A small protein whose surface mixes exposed aromatic rings with flexible charged side chains poses an awkward chemical problem. A binder must shield the rings from water without stranding the charges, and must do so in a single well-defined orientation. The target here was the bacterial major cold shock protein. All structures and outcomes came from structure prediction, not measurement, and may not reflect real binding.

Target sequence: MFYRFTFRKIRFTILSKGNKYIMANGTVKWFNATKGFGFITSEDGQDLFAHFSSIQSDGFKSLDEDQKVEFDVEVGQRGPQAVNITKA

Starting binder sequence: SLEEAYKIVDKMFDEAEEELAEEVPPALRKPVRKLIDHVKNMAKSLVREHGITDPRLVRMAANYMIDEAEDEVEEMVKQHEAEEAAAAAANQ

Computed backbone of the complex, before any changes:
């Protein structure tokens, strides 16, 4: 059954779907392990959202402030965010 | 300033609460309001903890937390509708 409600996330997802990955490098600005997210500053100075589930780690999924990282930039429904994050 | 960051958080969460209250069953309005208010207070704690005063970053963090709260609301609505459907099927 499809929702008729206009939740911000559901409506946005329906109207603007697109996936375009751009590989980039950057540095962790901060990461809150309790909340499971943080921000990465790319080399060109753009701040990108980073969710813990996007961290490519075989152990505890967390990032440290100033950690060097490699990632793809997903440009889509909410603008750019960091995905496939690996520690460099 | 931190005060300005809190104003942004307040505005975004108040708008989200208003939108969600219109979209959920009446029985869920109070639980949803309590959830959104709790997440708003968590967002304020987060901006204070990390010294986040850049309005752009405040909005990005608040948007993420609102999205997570909306996912929880969606699950609450699904559970409520499933209970209603089960009750209706039992009466047929």
């Amino acid at each position: 059954m499809f929702y008729r409600f206009t939740f911000r996330k559901i409506r946005f997802t329906i109207l603007s779907k697109g996936n375009k990955y751009i590989m980039a490098n950057g540095t962790v600005k901060w990461f809150n392990a309790t909340k499971g997210f943080g921000f990465i500053t790319s080399e060109d100075g753009q701040d990108l959202f980073a969710h813990f589930s996007s961290i490519q780690s075989d152990g505890f999924k967390s990032l440290d402030e100033d950690q060097k990282v490699e990632f793809d930039v997903e440009v889509g429904q909410r603008g750019p965010q960091a995905v496939n994050i690996t520690k460099a | 300033s931190l005060e300005e960051a809190y104003k942004i958080v307040d505005k975004m969460f108040d708008e989200a609460e208003e939108e969600l209250a219109e979209e959920v069953p009446p029985a869920l309005r109070k639980p949803v309001r309590k959830l959104i208010d709790h997440v708003k207070n968590m967002a304020k704690s987060l901006v204070r903890e990390h010294g986040i005063t850049d309005p752009r970053l405040v909005r990005m963090a608040a948007n993420y937390m609102i999205d997570e709260a909306e996912d929880e609301v969606e699950e609450m609505v699904k559970q409520h509708e499933a209970e209603e459907a089960a009750a209706a099927a039992a009466n047929q």

The starting design, a helical minibinder of 92 residues, could not be placed on the target with confidence. Each trial made one replacement in the best design so far and was compared with that design.

## Trial 1: p.Glu70Gly

After p.Glu70Gly, the binder was predicted to bind much as before. The replacement removed an acidic side chain from binder helix 3 and introduced a residue that generally destabilizes helices. Neither version had a reliable pose from which to read contacts, and the glycine was not kept.

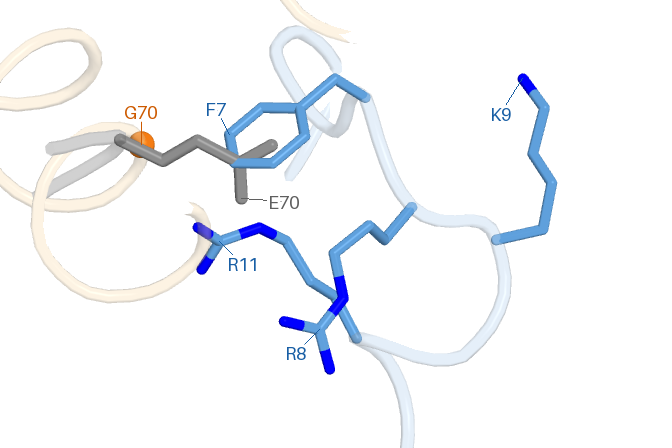
The p.Glu70Gly replacement is shown with target Phe7, Arg8, Lys9 and Arg11, with the old side chain in gray, the new one in orange and target residues in blue. In every panel, a dashed line is a polar contact in that particular model; the discussion ignores those that don't recur across predictions.

## Trial 2: p.Glu70Ala

The predicted effect of p.Glu70Ala on binding was neutral. Alanine removed the same charge while being far better suited to a helix than glycine, yet the binder's placement remained uncertain. Glu70 was retained.

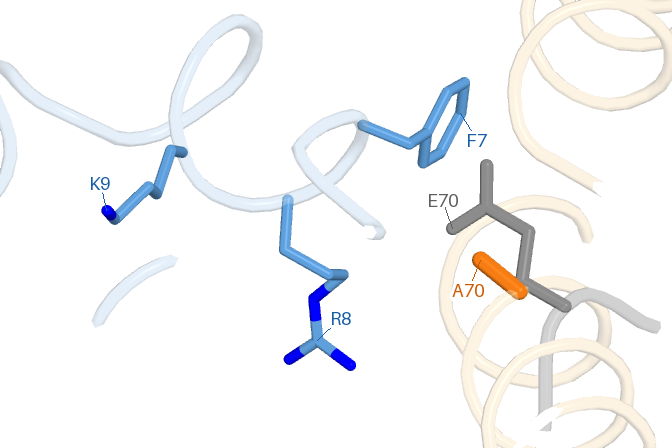
The p.Glu70Ala replacement is shown with target Phe7, Arg8 and Lys9.

## Trial 3: p.Tyr64Asn

With p.Tyr64Asn, affinity for the target was expected to decrease. A large aromatic side chain in helix 3 gave way to a short polar amide. The loss of ring surface may have mattered, although neither design was positioned well enough to identify a lost contact. The replacement was discarded.

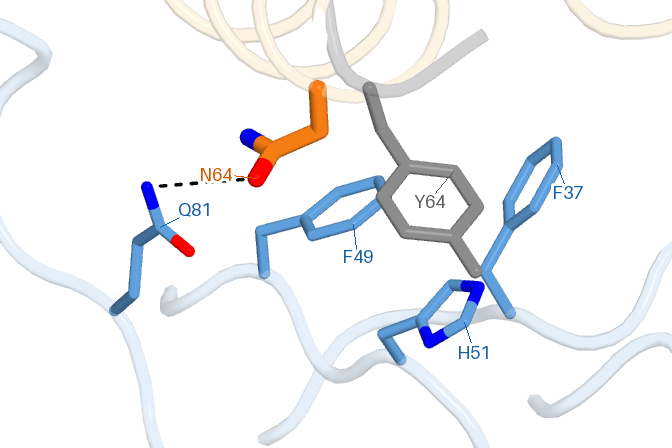
The p.Tyr64Asn replacement is shown with target Phe37, Phe49, His51 and Gln81.

## Trial 4: p.Glu74Lys

The computed outcome of p.Glu74Lys was no real change in binding. This charge reversal in helix 3 left the orientation of the binder unresolved, so no charge pairing could be assigned to either residue. It was not carried forward.

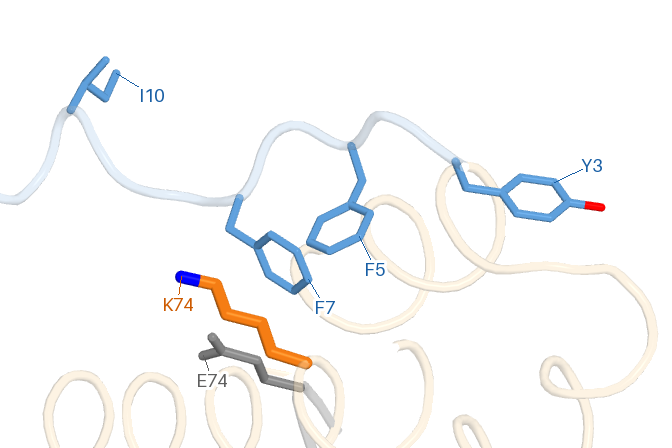
The p.Glu74Lys replacement is shown with target Tyr3, Phe5, Phe7 and Ile10.

## Trial 5: p.Lys78Ala

The binder was altered by p.Lys78Ala, and its modelled grip on the target stayed as it was. The contacts of the original lysine, further along helix 3, were uncertain, and the alanine made no persistent contact with the target. The position appeared to contribute little, and lysine was kept.

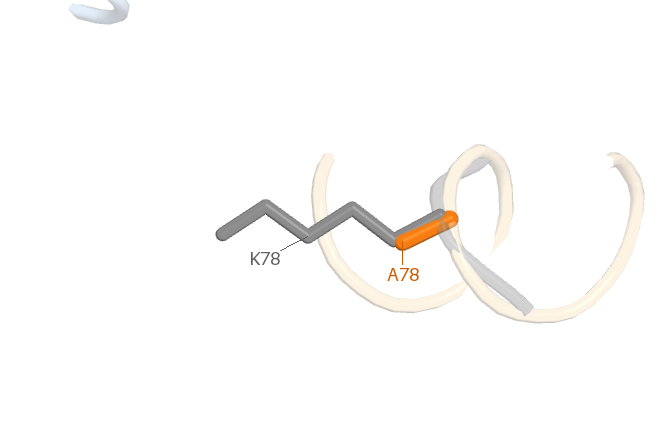
The p.Lys78Ala replacement is shown with the old binder superposed on the new pose and no target residue near enough to draw.

## Trial 6: p.Glu74Asp

The replacement p.Glu74Asp left the predicted hold on the target unchanged relative to the best design so far. Aspartate preserved the negative charge on a shorter side chain, and again no dependable pose emerged. Neither shortening the side chain nor reversing its charge had registered, and Glu74 stayed.

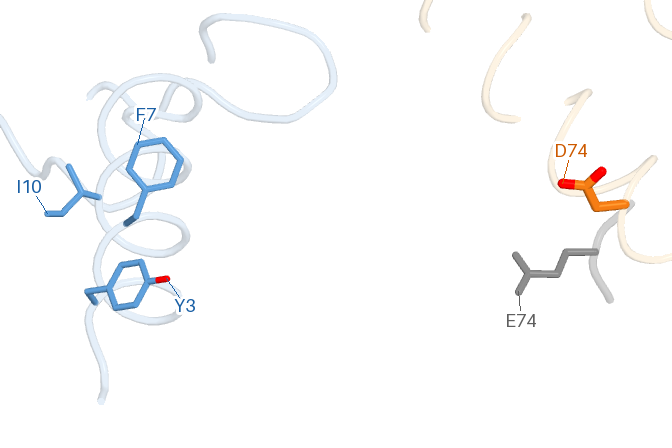
The p.Glu74Asp replacement is shown with target Tyr3, Phe7 and Ile10.

## Trial 7: p.Leu57Phe

After p.Leu57Phe, the binder was predicted to bind more loosely. The position, early in helix 3, remained hydrophobic but acquired a larger, rigid ring. That ring may have been harder to accommodate, though the uncertain poses could not confirm a clash. The phenylalanine was dropped.

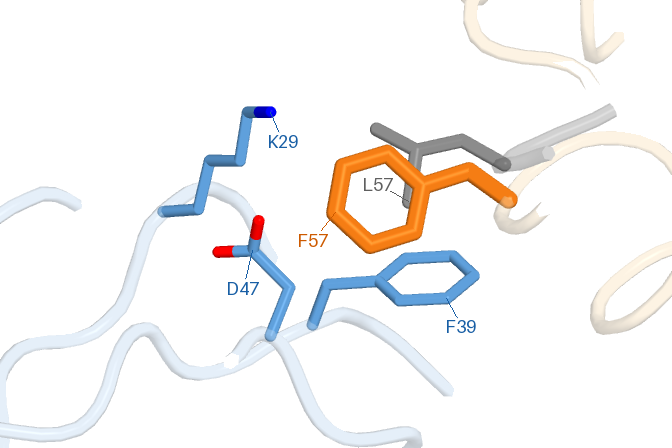
The p.Leu57Phe replacement is shown with target Lys29, Phe39 and Asp47.

## Trial 8: p.Glu70Asp

The effect of p.Glu70Asp on computed binding was neutral. As with glycine and alanine at this helix 3 position, no trustworthy arrangement of the two proteins resulted. Neither charge nor length here seemed to limit the design, which remained unchanged.

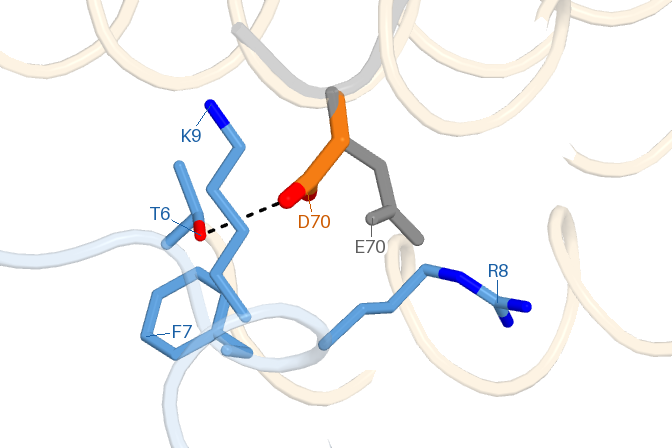
The p.Glu70Asp replacement is shown with target Thr6, Phe7, Arg8 and Lys9.

## Trial 9: p.Arg56Gln

With p.Arg56Gln, affinity was predicted to stay about the same. Glutamine removed a positive charge near the start of helix 3 while preserving some capacity for hydrogen bonding. Contacts could not be established for either residue, and arginine was retained.

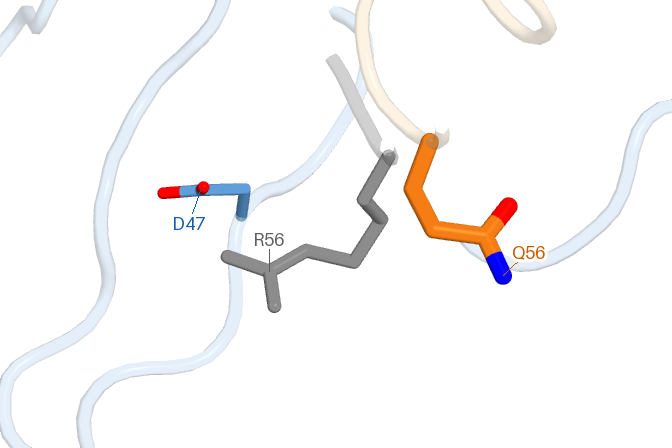
The p.Arg56Gln replacement is shown with target Asp47.

## Trial 10: p.Tyr64Arg

The predicted outcome of p.Tyr64Arg was a loss of binding. Arginine offered a long, flexible, positively charged side chain in place of the helix 3 tyrosine, and the pose stayed indeterminate. Together with the asparagine result, this suggested that an aromatic ring was useful here. The starting design remained the best design so far.

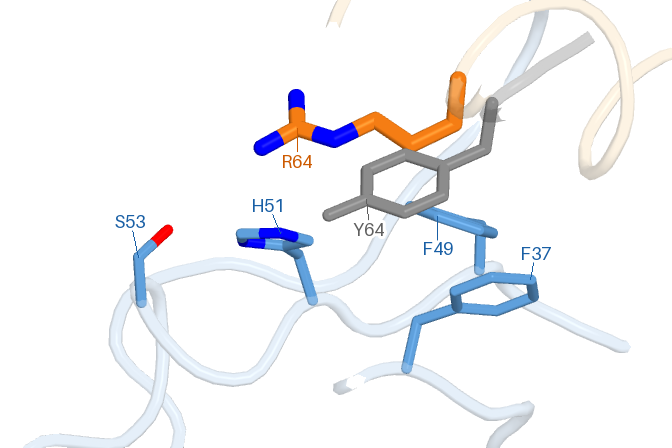
The p.Tyr64Arg replacement is shown with target Phe37, Phe49, His51 and Ser53.

## Trial 11: p.Tyr64His

The binder was altered by p.Tyr64His, and its predicted grip on the target tightened. Whereas the tyrosine design had lacked a settled pose, His64 in helix 3 now lay against target Phe37, Phe49 and His51, all on β-strands.

Histidine retains a flat aromatic ring but is smaller than tyrosine. One reading of all four residues was that this cluster of target rings favored a compact aromatic partner: asparagine and arginine supplied no ring, while tyrosine may have been too large to seat well. The histidine variant became the best design so far.

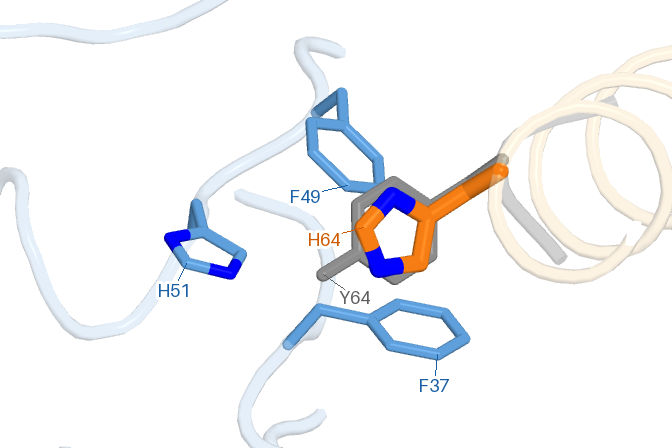
The p.Tyr64His replacement is shown with target Phe37, Phe49 and His51.

## Trial 12: p.Glu23Gln

The replacement p.Glu23Gln left the modelled hold on the target as it was. In binder helix 1, Glu23 had rested against target Phe5, whereas the neutral Gln23 met Thr6 and Phe7. Elsewhere, binder Ala61 gained contact with target Phe39. These shifts brought no net benefit, suggesting that the charge at position 23 mattered little, and the glutamine was not adopted.

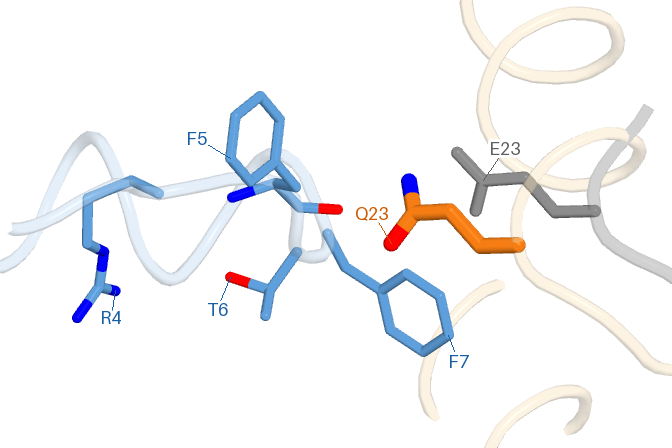
The p.Glu23Gln replacement is shown with target Arg4, Phe5, Thr6 and Phe7.

## Trial 13: p.Ile52Ala

After p.Ile52Ala, the binder was expected to bind more tightly. Position 52, in the loop between helices 2 and 3, touched target Trp30 both before and after the replacement, and binder Ala61 gained contact with target Phe39.

A methyl group was evidently enough to reach the broad tryptophan ring, and removing bulk may have let the neighboring helix settle closer. The Ala61 contact was unlikely to be the whole explanation, since it had also appeared in trial 12 without benefit. Ala52 was carried forward alongside His64.

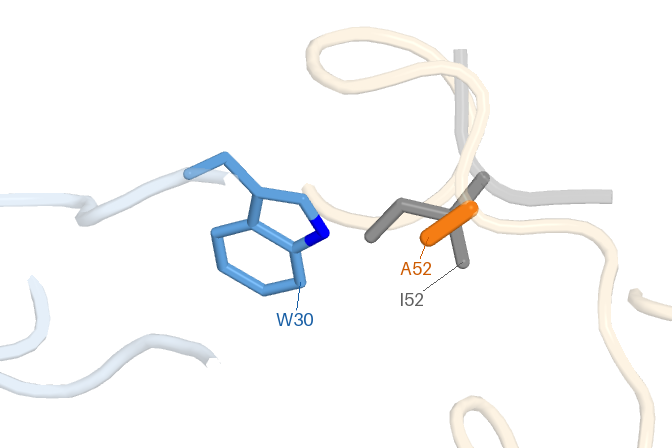
The p.Ile52Ala replacement is shown with target Trp30.

## Trial 14: p.Met42Glu

The effect of p.Met42Glu on predicted binding was positive. Met42, in binder helix 2, had only nestled against Lys35 in a target loop, whereas Glu42 formed a salt bridge with it. Methionine can meet the hydrocarbon stem of a lysine but offers nothing to balance its charge. Glutamate has similar reach and a complementary carboxylate, which plausibly explained the gain. It was added to the best design so far.

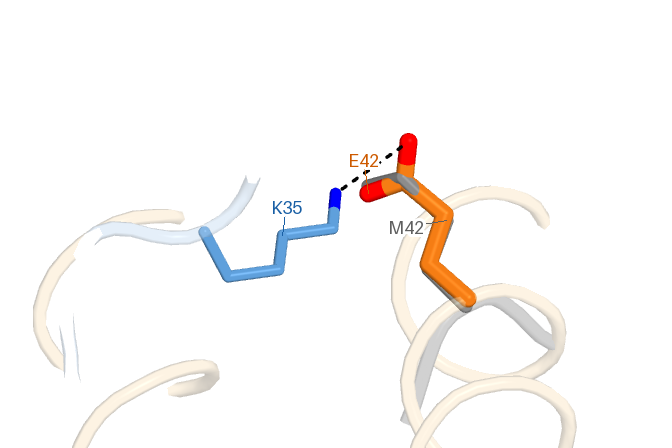
The p.Met42Glu replacement is shown with target Lys35.

## Trial 15: p.Leu57Ile

With p.Leu57Ile, affinity for the target was expected to increase. Both isomers, sitting early in helix 3, lay against target Lys29, Phe39 and Asp47, while binder Met60 lost its contact with target Phe49. The contacts therefore did not explain the gain.

Isoleucine branches closer to the backbone than leucine and may have fitted this patch more closely. The unfavorable result with phenylalanine, although obtained on the starting design, was also consistent with a site sensitive to size and shape. Ile57 was kept.

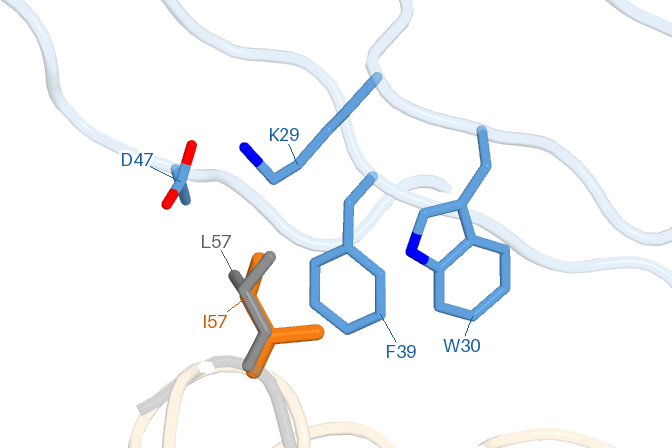
The p.Leu57Ile replacement is shown with target Lys29, Trp30, Phe39 and Asp47.

## Trial 16: p.Val24Ile

The modelled outcome of p.Val24Ile was no real change in binding. Val24, in the loop after helix 1, had made no lasting target contact, but the longer Ile24 reached target Phe5. Binder Val73 also met Phe5, and binder Leu20 moved to it from Phe7. The added hydrophobic contact may have been offset by that exchange, or may have counted for little near the target's N-terminus. Valine was retained.

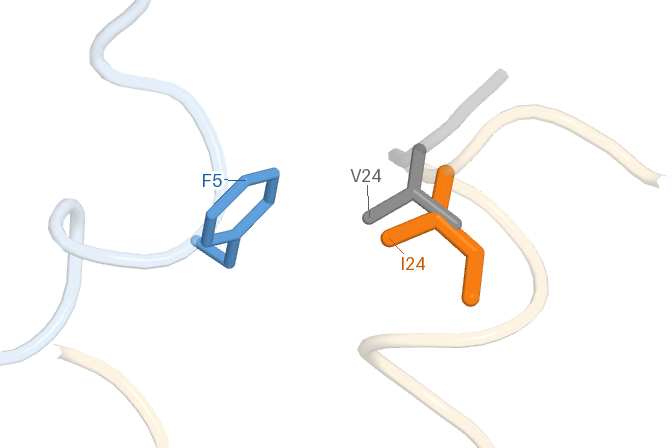
The p.Val24Ile replacement is shown with target Phe5.

## The resulting design

The best design overall came from trial 15 and carried p.Met42Glu/p.Ile52Ala/p.Leu57Ile/p.Tyr64His. It was predicted to bind far better than the starting design, with a confidently modelled interface.

Final binder sequence: SLEEAYKIVDKMFDEAEEELAEEVPPALRKPVRKLIDHVKNEAKSLVREHGATDPRIVRMAANHMIDEAEDEVEEMVKQHEAEEAAAAAANQ

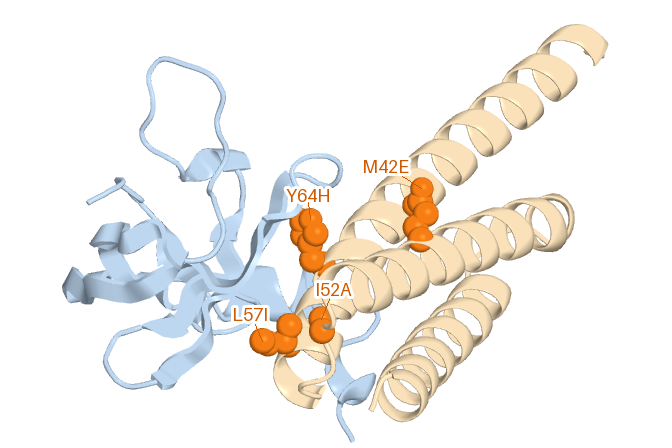
The whole final complex is shown with the target in pale blue, the binder in pale orange and the side chains that differ from the start as orange spheres.

## What the predictions favored

The predictions favored covering the target's aromatic strand surface with compact side chains. Binder position 64 was best served by histidine, which in the final complex lay on target Phe37 and Phe49. Position 57 favored isoleucine against target Lys29, Phe39 and Asp47, and position 52 favored a small alanine against target Trp30. Binder Leu46, Met60, Ala61 and Met65 extended the nonpolar cover over target Trp30, Phe37 and Phe39, although these positions were never varied.

Around this core, the models favored acidic partners for the target's basic residues. Binder Glu42 paired with target Lys35, the only such pairing tested directly. Binder Asp67 and Asp71 formed salt bridges with target Arg78 and Lys9, respectively. Binder Glu49 and His50 hydrogen-bonded to target Asn32, as did binder Asn63 to target Arg8. Binder Asp54 remained close to the like-charged target Asp47, a possible liability that was not tested.

The predictions argued against asparagine or arginine at binder position 64, phenylalanine at 57, and isoleucine's extra bulk at 52. Rearranging contacts around target Phe5 and Phe7 brought no computed benefit. Nor did the replacements at binder positions 56, 70, 74 and 78, though these were tried only before the binder had a settled pose. Overall, the models favored a close fit to the exposed rings, with complementary charges at their edge.